# Designing a nanobody against an actinomycete oxidoreductase

The target, an NAD(P)-dependent oxidoreductase from Actinomycetes: MANGLAKAGVSRLVWVGLASLVATEDGTPLMDTPGYPQEYRGFFLAHAAAVEVFANSELDWVSIAPAGDFEHENPERTGTYRVVPASADSRISYADLALALIDEIDEPRHHQALLGIAPE

The starting binder, a nanobody: QVQLVESGGGLVQAGGSLRLSCAASERTSSIKVMGWFRQAPGKEREFVAAIGWIVGVADYADSVKGRFTISRDNNKNTISLQMNSLKPEDTAVYYCAAGSGPLDYRLSREYDHWGQGTQVTVSS

The site centers on a target helix bearing L45, A48, A49, V51, E52 and V53, with L21, W61 and L114 nearby and the loop containing N56 just beyond. The binder's CDR2 makes most of the starting contacts, including backbone hydrogen bonds to the target's E52, D32 and R41.

Both chains are numbered sequentially, without an antibody numbering scheme. Every change is to the binder and is made on the running best, initially the starting design. All structures and outcomes here are computed predictions, not measurements.

1. Do R to N at position 27 and Y to Q at position 105 leave predicted affinity intact? No, it drops, and the starting design stays. The binder's R27, in CDR1, only grazes the target's N56, while Y105, in CDR3, rests on the target's A49. The variant cannot be placed reliably on the target. Losing an aromatic cover for alanine may hurt, but the changes are not tested separately.

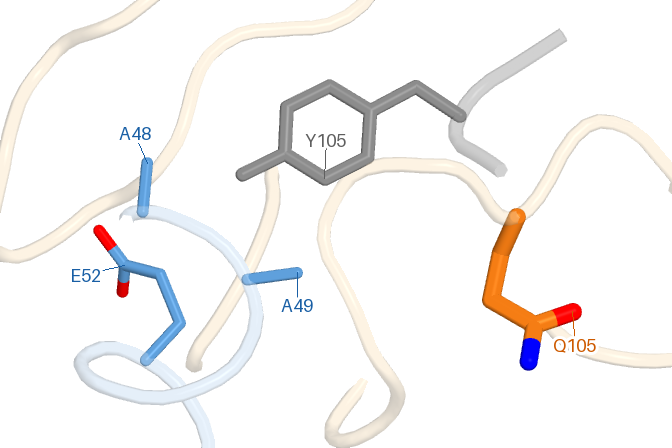
Y to Q at position 105 near the target's A48, A49 and E52, with the old side chain gray, the new one orange and target residues blue. Throughout, dashed lines are the polar contacts of just the one model drawn; some don't hold up in repeat predictions, and the text doesn't count them.

2. Does S to T at position 29 improve or worsen predicted binding? Neither; it looks neutral and is not kept. This CDR1 serine brushes the target's N56, and threonine makes no lasting contact. An extra methyl group seems to matter little here.

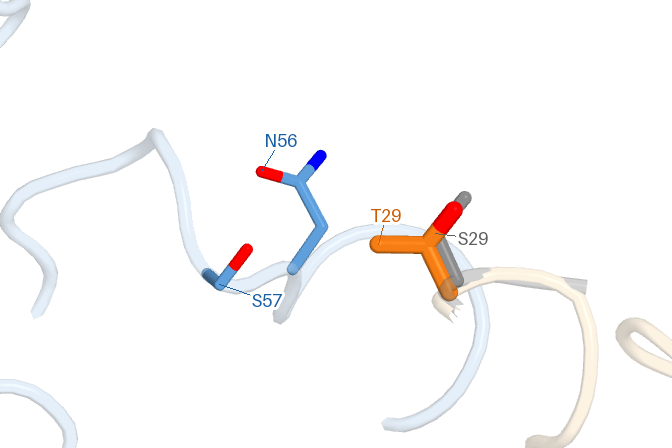
S to T at position 29, with the target's N56 and S57.

3. With S to F at position 29 and W to I at position 53, is the binder expected to beat the running best? Yes, and both changes carry forward. F29 lies against the target's N56 and E58, plausibly because a large ring spans a gap that serine cannot. In CDR2, I53 keeps tryptophan's backbone hydrogen bond to the target's E52, and the binder's G56 gains one to the same residue. Either change could be responsible for the improvement.

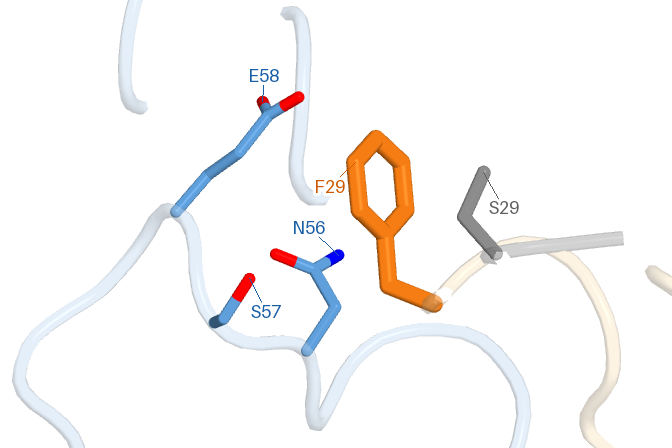
S to F at position 29, with the target's N56, S57 and E58.

4. Where do I to W at position 53 and I to L at position 54 rank the variant in predicted binding? Below the running best, so neither is kept. Both residues retain their backbone bonds to the target's E52. L54 still meets the target's A55 and W61 but no longer nestles against E52, and the binder's G56 loses its bond. New contacts from the binder's K32 to the target's N56, and from V57 to the target's L45, evidently do not compensate. Leucine's different branching may fit less well, though the restored tryptophan could also be the cause.

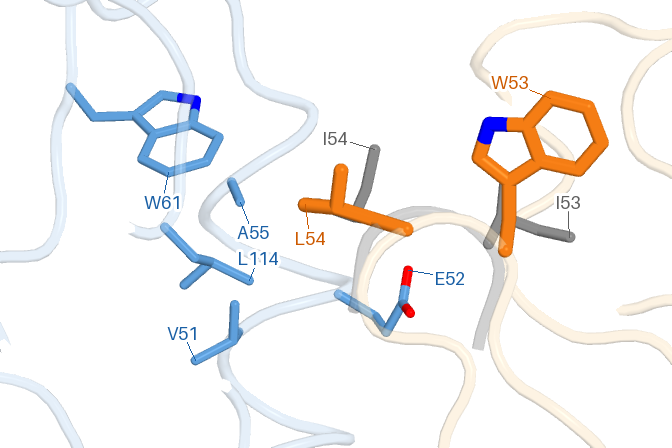
I to W at position 53 and I to L at position 54, with the target's V51, E52, A55, W61 and L114.

5. What is the computed verdict on K to D at position 32 and V to Y at position 55? Detrimental; both are dropped. In CDR1, D32 keeps lysine's contact with the target's V53 and hydrogen-bonds to N56, but leaves E52, which may repel another acid. Y55 reaches the target's W61 and L114 while giving up valine's packing against L21 and E52. The binder's I54, V57 and A58 lose contacts with the target's W61, P29 and D32 respectively, suggesting that the bulky ring displaces CDR2.

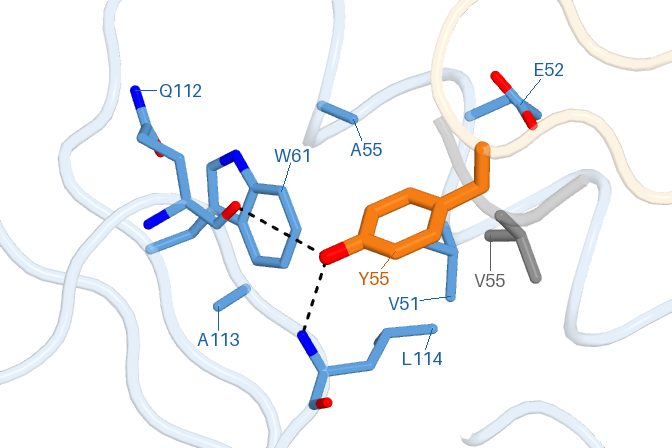
V to Y at position 55, with the target's V51, E52, A55, W61 and L114.

6. Does predicted affinity survive F to L at position 29 and G to A at position 56? No, it falls sharply, and the running best stands. Beforehand, F29 lies against the target's N56 and E58, and G56 bonds through its backbone to the target's E52. Afterward, no dependable binding geometry emerges. Glycine allows backbone angles that alanine resists, which may matter in this loop, but the lost ring is also a suspect.

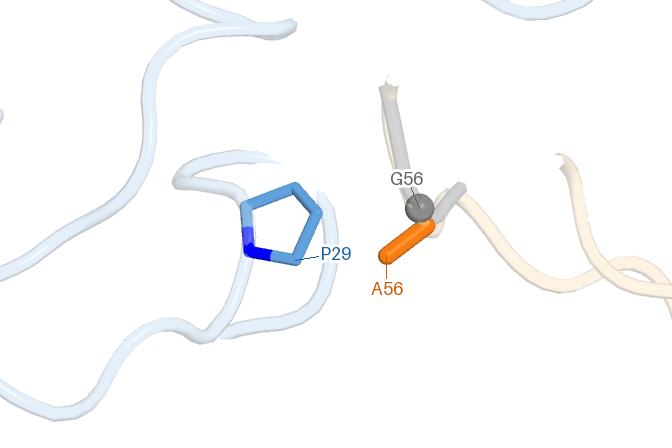
G to A at position 56, with the target's P29.

7. Is V to T at position 55 predicted to help or harm binding? It harms it and is not adopted. Threonine, similar in shape to valine, adds a hydrogen bond to the target's E52 and contacts with A48 and L114. It loses the target's L21, however, and the binder's G56 loses its backbone bond. Placing a hydroxyl among hydrophobic residues may cost more here than the new bond repays.

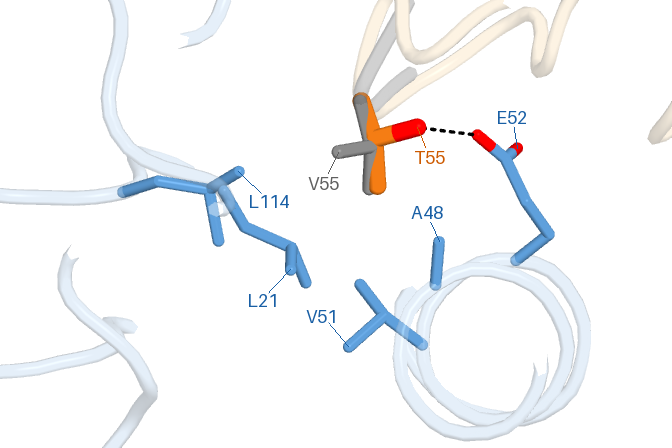
V to T at position 55, with the target's L21, A48, V51, E52 and L114.

8. Does G to F at position 52 give a better binder in the model? Yes, and it becomes the running best. This CDR2 glycine scarcely reaches the target's E52, whereas phenylalanine covers A48, A49 and E52. The binder's P102, in CDR3, also settles against the target's A49 and E52. Small alanines leave room on a helix face, and the ring probably fills it. The gain comes despite the loss of G56's backbone bond and some packing by the binder's V55 and V57.

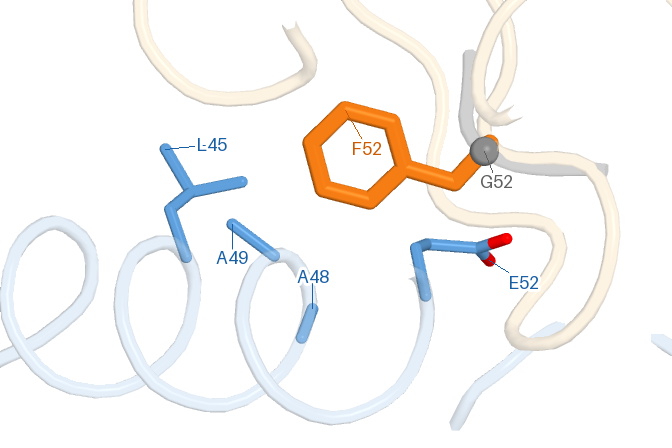
G to F at position 52, with the target's L45, A48, A49 and E52.

9. How does a variant with F to V at position 52 and G to Y at position 56 rank in predicted binding? Far below the running best, which stays. It has no trustworthy placement on the target. Valine may be too short to replace the ring over the target's A48, A49 and E52. Tyrosine also adds bulk where glycine skims the target's P29, D32 and E52, so either change could explain the fall.

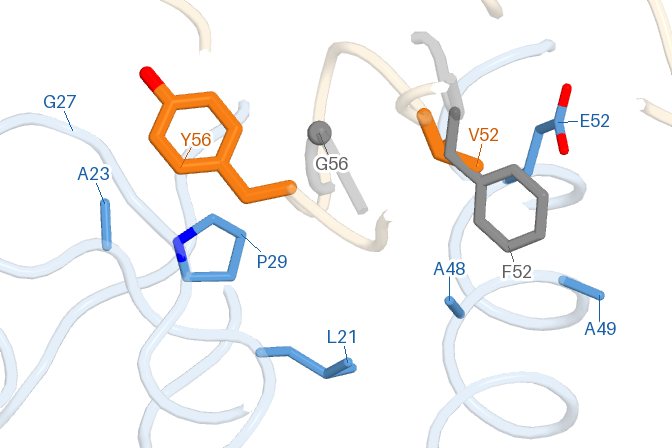
F to V at position 52 and G to Y at position 56, with the target's L21, P29, A48, A49 and E52.

10. What does the model make of V to T at position 55 with L to F at position 103? The pair is beneficial and carries forward. T55 again trades the target's L21 for an extra hydrogen bond to E52. In CDR3, leucine's contacts with the target's A46 and A49 give way to phenylalanine's with A49 and A50. The binder's V57 regains the target's A48, while K32 loses a bond to the backbone of the target's N56. Trial 7 makes F103 the tempting explanation, but threonine now sits in a binder containing F52, so the credit remains uncertain.

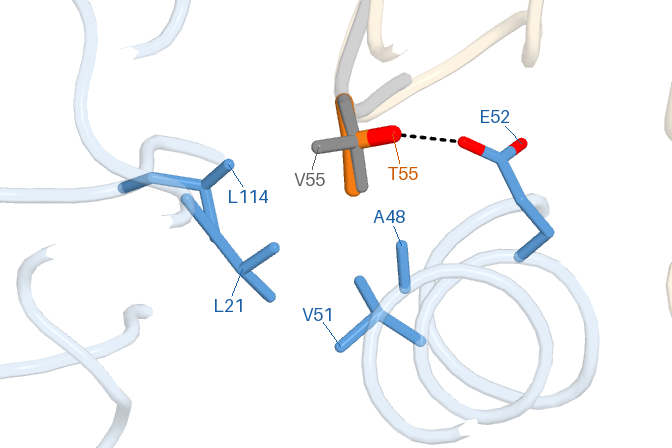
V to T at position 55, with the target's L21, A48, V51, E52 and L114.

11. Is expected affinity preserved by F to I at position 52 and F to L at position 103? No, it drops steeply, and both phenylalanines stay. Together the rings cover the target's A48, A49, A50 and E52, and without them the model finds no convincing complex. Hydrophobicity alone appears insufficient for this patch.

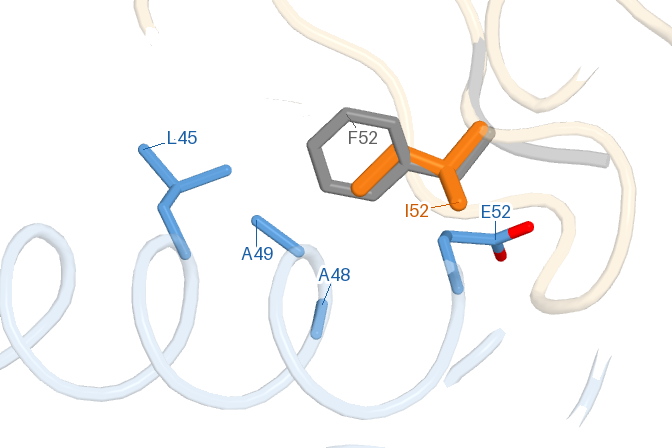
F to I at position 52, with the variant laid onto the earlier design's pose beside the target's L45, A48, A49 and E52.

12. Does F to I at position 103 strengthen or weaken modelled binding? It weakens it, so F103 remains. Isoleucine only grazes the target's A49 and misses A50. The binder's F29 and I54 also lose the target's N56, and K32 loses the target's V53. This isolated change suggests that the ring's reach helps seat the wider interface.

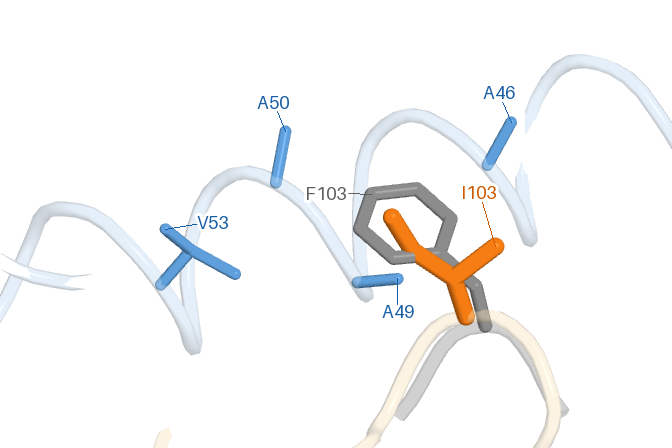
F to I at position 103, with the target's A46, A49, A50 and V53.

13. Would F to M at position 52 be predicted to outdo the running best? No, it is far poorer and is discarded. Methionine meets the same target residues, A48, A49 and E52, so local contacts do not explain the result. Farther away, the binder's F29 loses the target's N56, S57 and E58. A rigid ring may hold the binder's orientation better than a flexible chain.

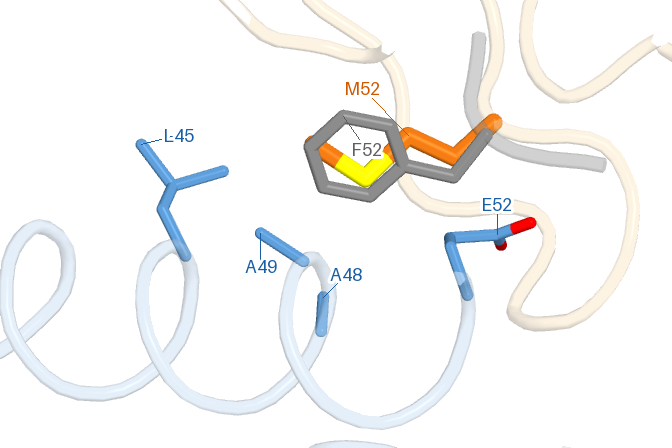
F to M at position 52, with the target's L45, A48, A49 and E52.

14. Where do T to I at position 55 and F to M at position 103 place predicted binding? Far below the running best; neither is kept. I55 retains the backbone bond to the target's E52 but loses threonine's additional bond and the A48 contact. M103 reaches the target's A49 but not A50. The binder's I31 and I54 lose the target's N56, and K32 loses the target's V53. The resemblance to trial 12 implicates the missing ring, though I55 may contribute.

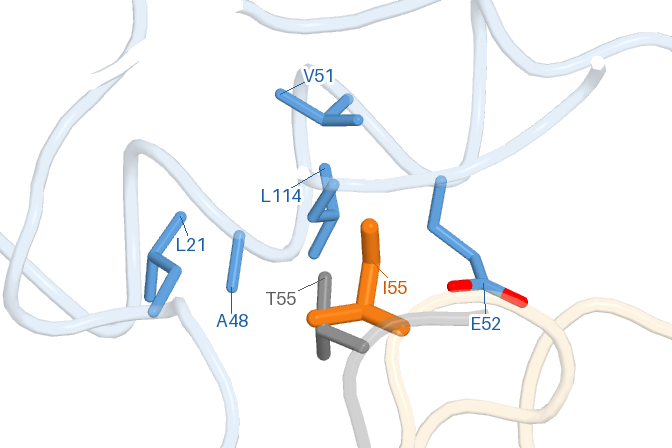
T to I at position 55, with the target's L21, A48, V51, E52 and L114.

15. What is the predicted verdict on F to Y at position 52 and I to Y at position 53? Detrimental, leaving the running best unchanged. Y52 still covers the target's A48, A49 and E52, and Y53 keeps its backbone bond to E52, but the binder's F103 loses the target's A50. An added hydroxyl at 52 or extra bulk at 53 may shift the fit; the contacts do not settle which.

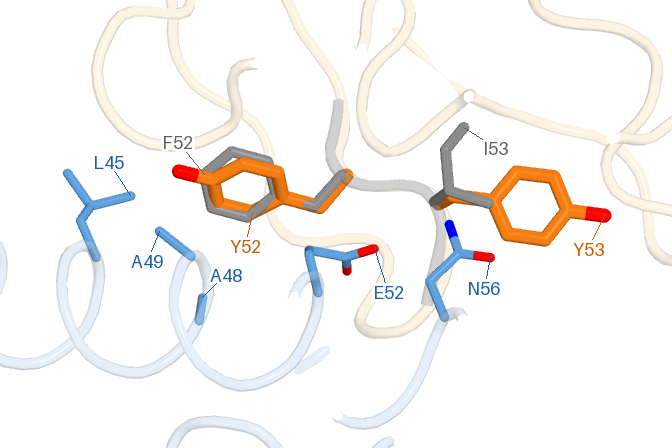
F to Y at position 52 and I to Y at position 53, with the target's L45, A48, A49, E52 and N56.

The best design overall comes from trial 10 and carries F29, F52, I53, T55 and F103. Its interface is modelled with confidence, and its predicted binding is far better than the starting design's.

Its sequence is: QVQLVESGGGLVQAGGSLRLSCAASERTFSIKVMGWFRQAPGKEREFVAAIFIITGVADYADSVKGRFTISRDNNKNTISLQMNSLKPEDTAVYYCAAGSGPFDYRLSREYDHWGQGTQVTVSS

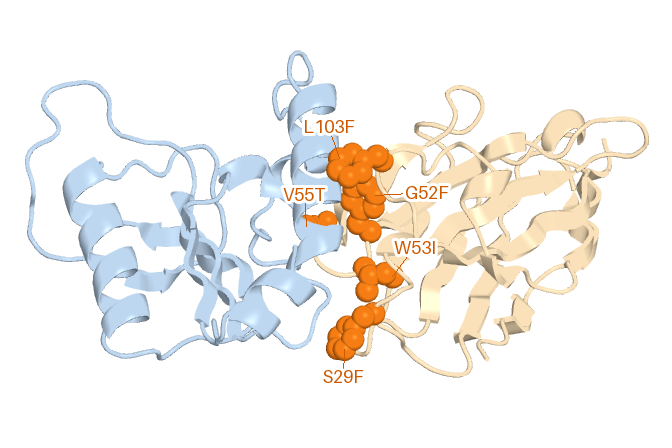
The final complex, with the target pale blue, the binder pale orange and side chains that differ from the start as orange spheres.

For this target, the predictions favor phenylalanines at binder positions 52 and 103, covering the alanine-rich helix face from the target's A48 to A50. These have the clearest support from single changes. They also favor a CDR2 whose backbone bonds to the target's E52, D32 and R41, with I54 against the target's A55 and W61. Position 55 appears to need a compact branched residue, with threonine favored only alongside both rings. F29 against the target's N56 to E58 loop, and I53, are supported as a pair.

The predictions argue against replacing either central ring with an aliphatic or flexible side chain. More tentatively, since these changes come in pairs, they discourage an acid at binder position 32, bulk at 55, large aromatics at 53 and anything larger than glycine at 56.